# Side-chain swaps in a nanobody against a TIGR01244 family phosphatase

Target, a TIGR01244 family phosphatase from Alphaproteobacteria: MTEYKQLSPNLAVRTQVKPAEIGELAAQGFKGIINARPDDEEPGQPKSAELEAEAKRHGLAYTHIPVVPGQASAEDGQRFAEALRQCDGKVVSFCRSGARAADLWEMAGKPQ

Starting nanobody, numbered sequentially along the chain: EVQLVESGGGLVQAGGSLRLSCVASGIIIRNHEMAWYRQPPGNERDWVATILRKNILSADSVKGRFTVSRDNAKNTLYLQMNSLEPEDTATYYCWDDNTRIWGQGTLVTVSS

Predicted complex (target, then binder):
């Protein structure tokens, strides 16, 4: 069982989402994915483009807001909040561990 | 020179506890994304837990048993390990995502 950290009624964060997991995320009722991880942080990491294609195949919204550790900006937080507002339902966000995603949510004012 | 130095490893019986420390020098880790990883003998290095400000995430295998924390006054990251199991035997590494620096590791051996 993949463990999620629930930040709000409509937002959970976790470690890296794999392409093979996206169908199950859709089946669990998620409506969107926010990827906060830059491509190529480690060997074997799925590329954002691959995850986006798989998300679209399953009808999930997909937003890539790559945040290099230590370099999150107010604009990144604004983009995070907008991505949440555009999803009518549950969203999962991730980076390596989920911590940057949680940080963006806080920078955005902890939107629901 | 930037260094992360782990300590606190050792031999412990199953069910026991250990507290690992990672002392940083040459950098201030206060707002860094810091993590613990472990490498079991003969295996790949696995993520254990991450802390960024107040946001903590941990691997399913250690959830509820391991706690990461940071003491900013001592520039030190901690890993409290409770209810240790033989499967927790590994070399534990401190990682700073902001600077991409590894520590040299501290060995934890859990006997049955």
């Amino acid at each position: 069982m993949t463990e999620y950290k629930q930040l709000s009624p409509n937002l959970a964060v976790r470690t890296q989402v794999k392409p093979a997991e996206i169908g199950e995320l859709a089946a669990q009722g998620f409506k969107g994915i926010i990827n906060a991880r830059p491509d190529d942080e480690e060997p074997g990491q799925p590329k954002s483009a691959e995850l986006e294609a798989e998300a679209k195949r399953h009808g999930l919204a997909y937003t890539h807001i790559p945040v290099v550790p230590g370099q999150a900006s107010a604009e990144d937080g604004q983009r995070f909040a907008e991505a949440l507002r555009q999803c009518d339902g549950k969203v999962v966000s991730f980076c390596r561990s989920g911590a940057r995603a949680a940080d963006l949510w806080e920078m955005a004012g902890k939107p629901q | 020179e930037v260094q992360l130095v782990e300590s606190g490893g050792g031999l412990v019986q199953a069910g026991g506890s250990l507290r690992l420390s990672c002392v940083a020098s040459g950098i201030i880790i206060r707002n860094h994304e810091m993590a613990w990883y472990r490498q079991p003998p003969g295996n790949e290095r696995d993520w254990v837990a991450t802390i960024l400000r107040k946001n903590i995430l941990s691997a399913d295998s250690v959830k509820g048993r391991f706690t990461v924390s940071r003491d900013n006054a001592k520039n030190t990251l901690y890993l409290q390990m409770n209810s240790l199991e033989p499967e927790d035997t590994a070399t534990y590494y401190c990682w700073d995502d902001n600077t991409r620096i590894w520590g040299q590791g501290t060995l934890v051996t859990v006997s049955s």

All structures and binding effects here were computed, not measured.

## L52A

Put simply, L52A was predicted to make the nanobody stick much less tightly. In CDR2, L52 had rested against the target's helical A99, R100 and D103. Alanine left no reliable binding pose, perhaps because its lone methyl group could not fill leucine's space. The starting design remained the current lead.

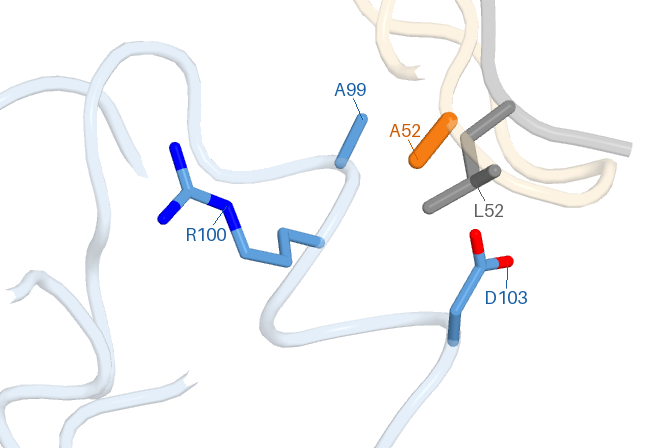
L52A beside target A99, R100 and D103, with the old side chain gray, the new one orange and target residues blue. Only one of the repeated predictions is pictured each time, with dashes for its possible hydrogen bonds; the text counts only contacts that most of the models share.

## N55H and N98T

The modelled interface after N55H and N98T was plausibly more stable. In CDR2, N55 had touched target A102 and hydrogen-bonded to E106. Histidine kept both contacts, and its broader ring also lay against D103 and E106. In CDR3, T98 still touched target P69 and added a hydrogen bond to its backbone, while binder K54 gained a salt bridge to target E106. Either swap could have been responsible, and both entered the current lead.

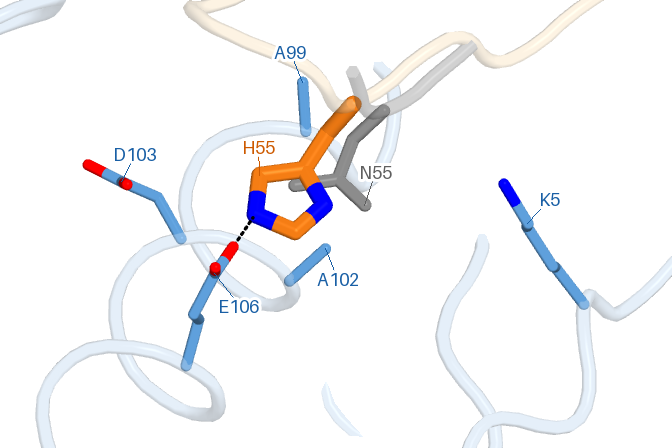
N55H with target K5, A99, A102, D103 and E106.

## L57F and T98N

The complex bearing L57F and T98N was predicted to be looser than with the current lead. In CDR2, phenylalanine kept leucine's contacts with target K5, G98 and A99 and reached V13. N98 held target P69 as threonine had. Elsewhere, new hydrogen bonds formed, but the binder's framework W47 lost target T15 and S97, and its D97 lost P69. Those losses may have outweighed the gains, and the pair was dropped.

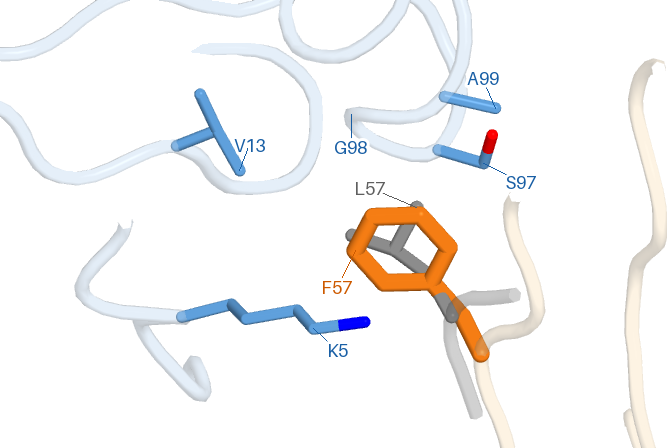
L57F with target K5, V13, S97, G98 and A99.

## D97Q and R100N

The binder's CDR3 was changed by D97Q and R100N, and binding was predicted to improve. Binder D97 had formed salt bridges with target R96 and R100 but sat near the negative E41. Binder R100 had hydrogen-bonded to the E41 backbone but sat near the positive R96.

Afterwards, Q97 touched only target P69 and N100 made no lasting contact. Binder W95 settled against target R96, while T98 lost its hydrogen bond. Relief from like-charge repulsion may have outweighed the lost bonds. Both swaps joined the current lead.

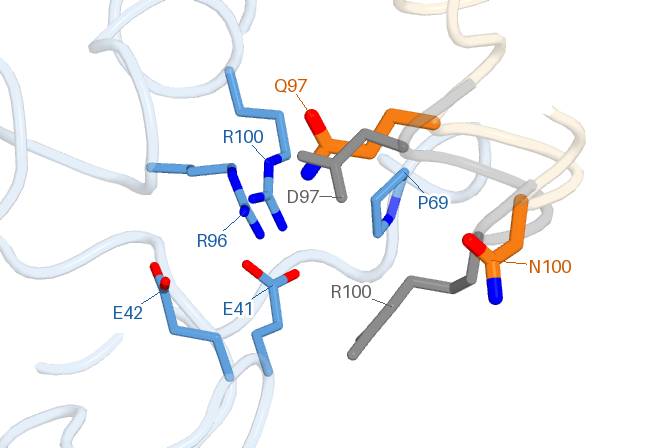
D97Q and R100N with target E41, E42, P69, R96 and R100.

## T50N and I56Q

Together, T50N and I56Q made the modelled binder hold the target far less tightly. In CDR2, T50 had leaned on target S97, and I56 had made a backbone hydrogen bond with target K5. The variant had no dependable pose and was discarded. Both swaps removed β-branched side chains, which may have helped shape the loop, but their effects could not be separated.

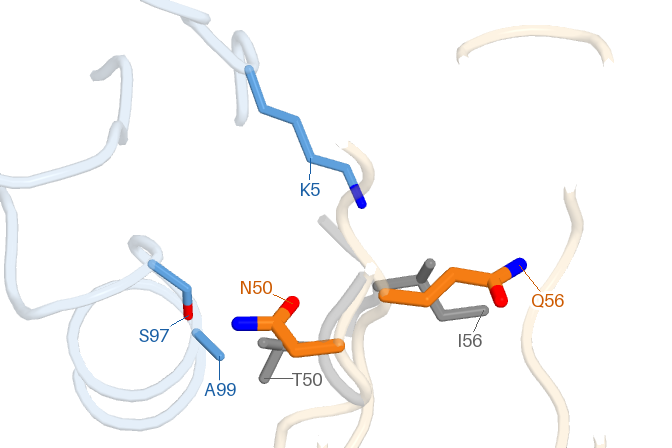
T50N and I56Q, overlaid on the earlier design's pose, with target K5, S97 and A99.

## T98S

After T98S, the predicted interface was much less stable, with no convincing pose. T98 had only grazed target P69 and G70 in the current lead, so its contacts did not explain an effect this large. Serine keeps the hydroxyl but lacks the methyl, which may have steadied CDR3. Threonine stayed.

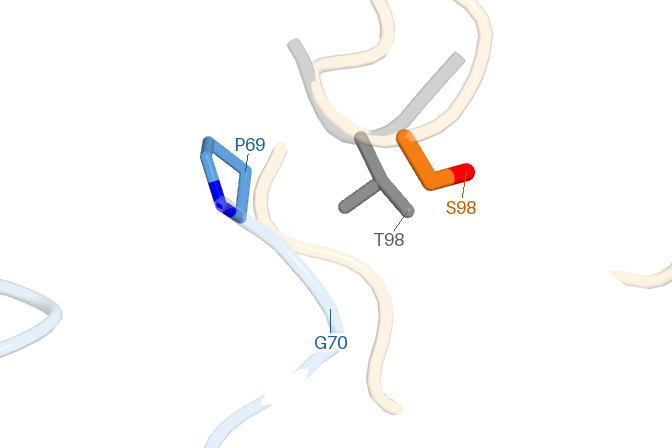
T98S, overlaid on the earlier design's pose, with target P69 and G70.

## L52M

With L52M, the complex was expected to be far looser than with the current lead. Methionine is hydrophobic and close to leucine in size, yet no reliable pose emerged. The surface formed by target A99, R100 and D103 seemed to need leucine's branched shape as well as its bulk, and L52 was kept.

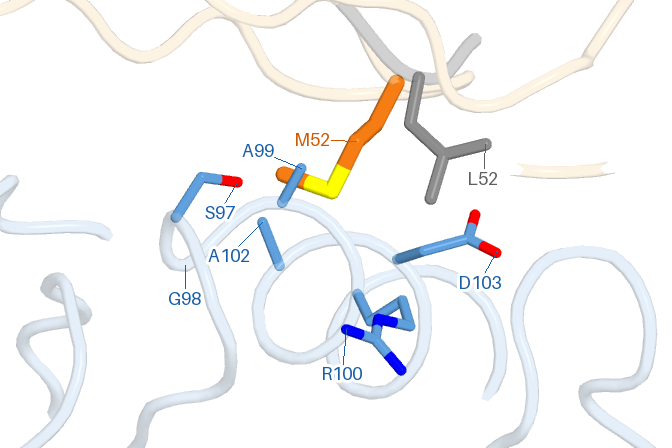
L52M, overlaid on the earlier design's pose, with target S97 through R100, A102 and D103.

## L57F

The binder received L57F alone, and the computed result was stronger binding. Leucine had touched target K5, S97, G98 and A99. The aromatic ring kept these and extended to V13 and A102, probably burying more nonpolar surface between strand and helix. Binder T98 also regained its hydrogen bond to the target P69 backbone.

F57 entered the current lead. The earlier setback with this swap thus seemed to stem from T98N or from the different CDR3 background.

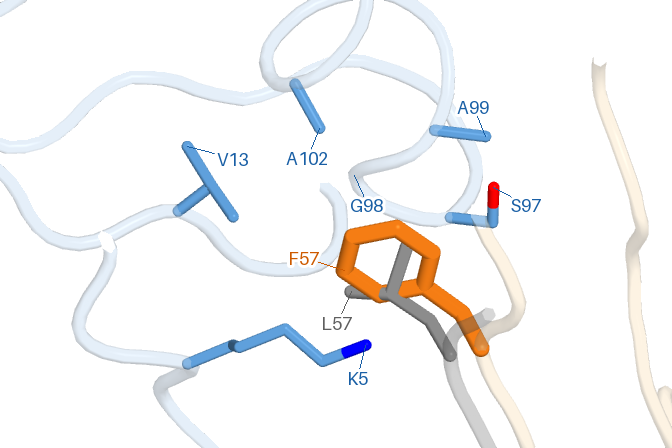
L57F with target K5, V13, S97, G98, A99 and A102.

## I56R and F57Y

In short, I56R and F57Y were predicted to weaken the binder's grip sharply. R56 lost isoleucine's backbone hydrogen bond with target K5 and barely reached that residue. Y57 kept phenylalanine's contacts except target A102. A positive charge near lysine, or a hydroxyl in a snug nonpolar site, could have been the cause. Neither swap was kept.

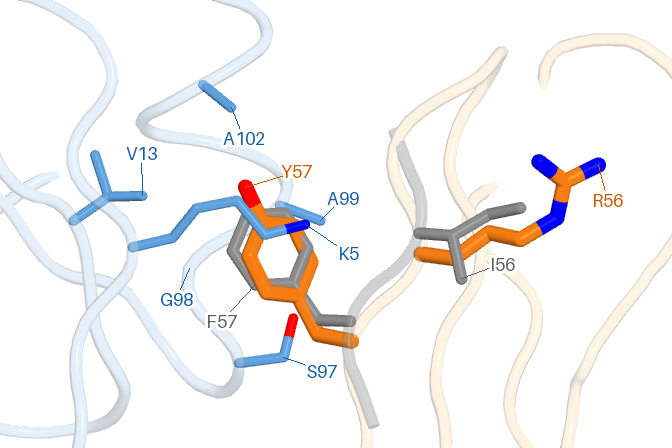
F57Y and I56R with target K5, V13, S97, G98, A99 and A102.

## L52Y and I56K

The modelled interface after L52Y and I56K was far less stable, and no trustworthy pose was found. Tyrosine may have been too large for leucine's place against target A99, R100 and D103, while lysine brought a positive charge near target K5. With either explanation possible, the current lead stood.

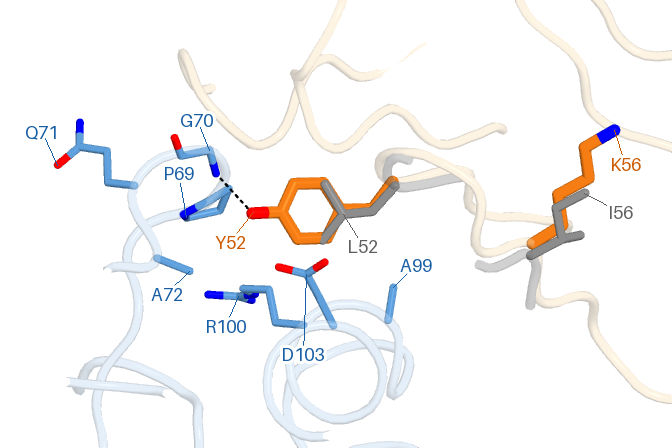
L52Y and I56K with target P69 through A72, A99, R100 and D103.

## N31H and L52Y

The complex carrying N31H and L52Y was also predicted to be much looser, again without a settled pose. N31 in CDR1 had merely brushed target G70, whereas L52 had sat firmly on the helix. That made L52Y the likelier cause, though it was not isolated. Both swaps were dropped.

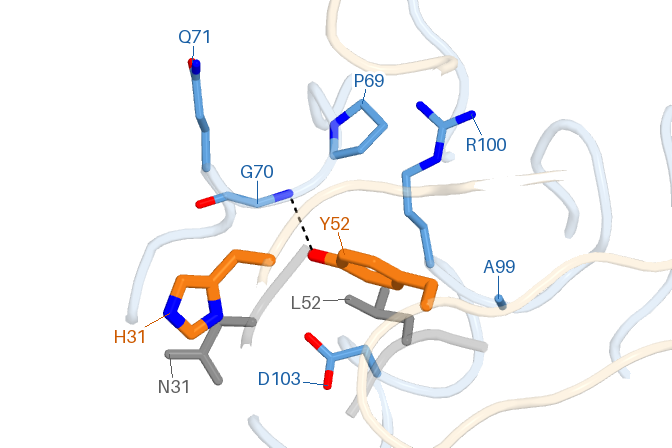
L52Y and N31H with target P69, G70, Q71, A99, R100 and D103.

## H55N and F57I

H55N and F57I altered CDR2, and a large impairment of binding was predicted. N55 touched only target A102, losing histidine's contact with D103 and its hydrogen bond to E106. I57 kept target G98 and A99 but lost K5, V13, S97 and A102. The smaller side chains apparently covered too little of the target, so both rings stayed.

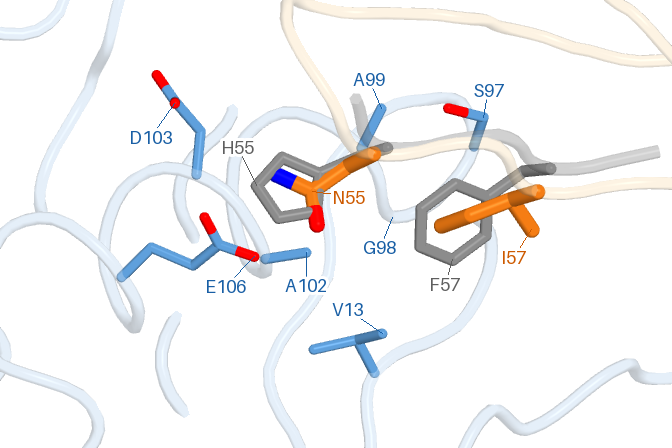
F57I and H55N with target V13, S97, G98, A99, A102, D103 and E106.

## T98N

On its own, T98N was expected to make the binder stick less tightly. Asparagine preserved threonine's contact and hydrogen bond with target P69. However, binder W47 again lost target T15 and S97, as it had when T98N accompanied L57F. This suggested that asparagine subtly shifted how the nanobody sat on the target. T98 was retained.

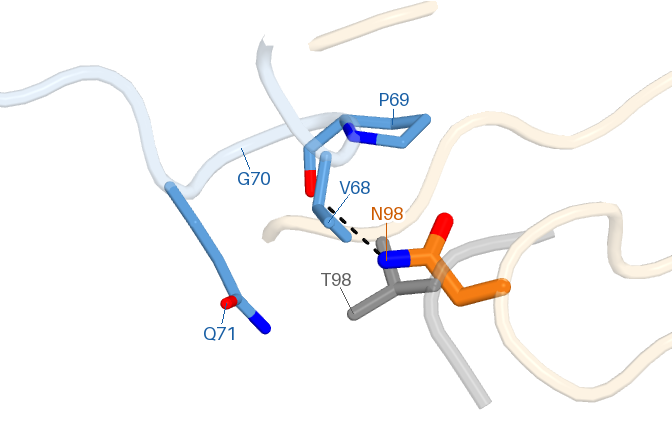
T98N with target V68, P69, G70 and Q71.

## K54E

After K54E, the modelled interface was about as stable as before. In CDR2, K54 had formed a salt bridge with target E106 while lying near the positive K110. Glutamate made no persistent contact, so losing an attraction and a repulsion may have roughly cancelled. The current lead was unchanged.

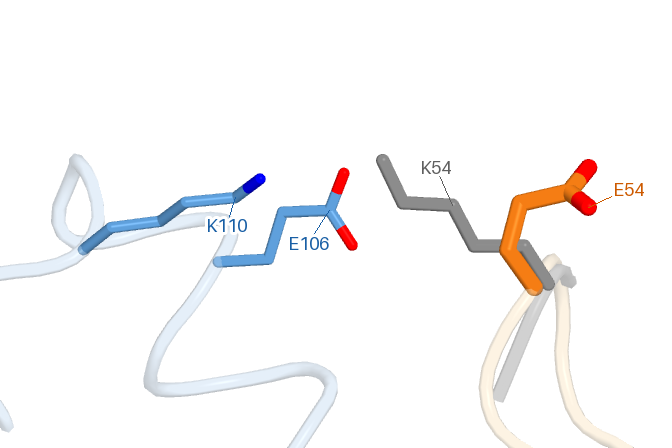
K54E with target E106 and K110.

## L52G and S58Y

With L52G and S58Y, the computed complex was far looser than with the current lead and had no reliable pose. Glycine removed the side chain that had met target A99, R100 and D103. Neighboring S58 had made no steady contact, and the role of its bulky replacement remained unclear. The variant was set aside.

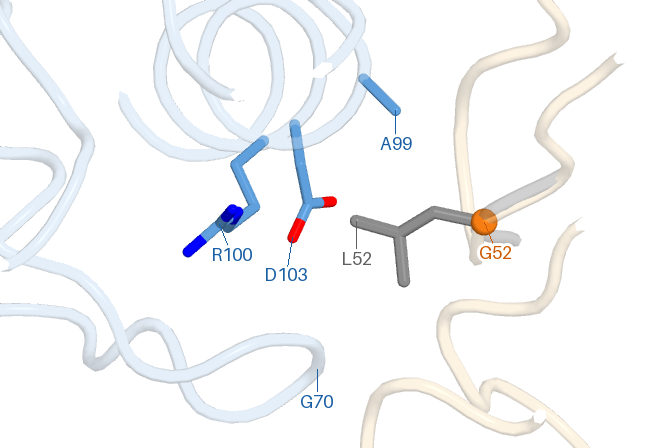
L52G, overlaid on the earlier design's pose, with target G70, A99, R100 and D103.

## L52W and T98S

The binder was changed by L52W and T98S, and predicted binding fell steeply, leaving no credible pose. Tryptophan may have crowded the target helix where leucine had fitted. Yet T98S, beside target P69, had been enough to unsettle an earlier lead, so tryptophan's share was unknown. Neither was carried forward.

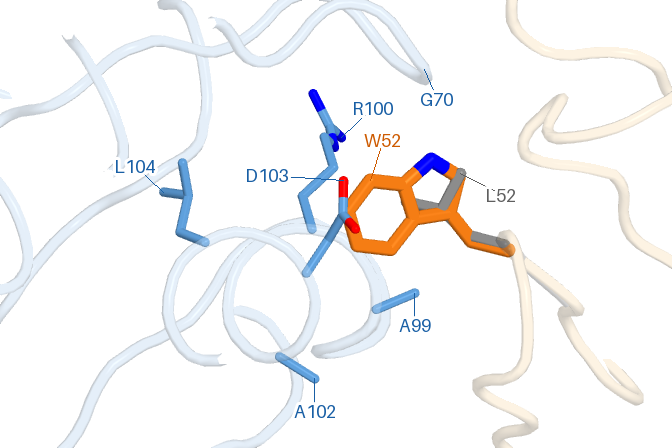
L52W, overlaid on the earlier design's pose, with target G70, A99, R100, A102, D103 and L104.

## What the predictions favored

The best design carried N55H, L57F, D97Q, R100N and N98T. It had a confidently modelled interface and was predicted to bind far better than the start.

Final sequence: EVQLVESGGGLVQAGGSLRLSCVASGIIIRNHEMAWYRQPPGNERDWVATILRKHIFSADSVKGRFTVSRDNAKNTLYLQMNSLEPEDTATYYCWDQTTNIWGQGTLVTVSS

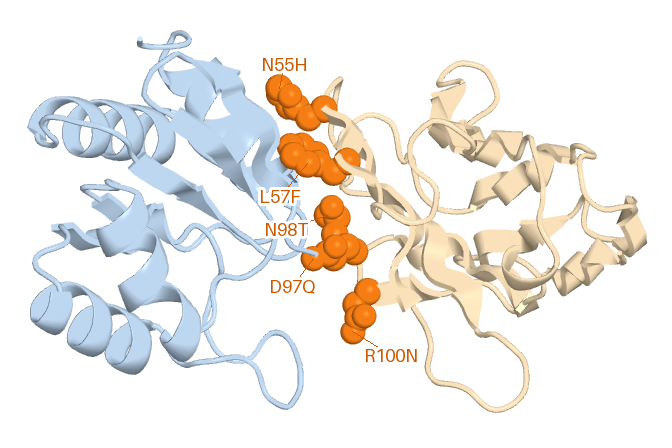
The final complex, with the target pale blue, the binder pale orange and side chains that differ from the start as orange spheres.

The predictions favored a closely fitted CDR2: leucine at 52 against target A99, R100 and D103, histidine at 55 along A102, D103 and E106, and phenylalanine at 57 spanning K5, V13 and the start of the helix. In CDR3, they favored threonine at 98 beside target P69, and neutral amides at 97 and 100, tested as a pair, near the mixed charges of target E41 and R96.

Unchanged binder residues supplied further support. W47 and T50 rested on target S97, and the I56 backbone bonded to K5. Binder E33, R53 and K63 formed salt bridges with target R100, D103 and E3, respectively, though none was tested by a swap. Position 54 tolerated either charge.

The predictions argued against replacing L52, even with methionine, and against serine or asparagine at 98. With less certainty, because these swaps came in pairs, they also disfavored long polar or positive side chains at 56, tyrosine or isoleucine at 57, and asparagine at 50 or 55.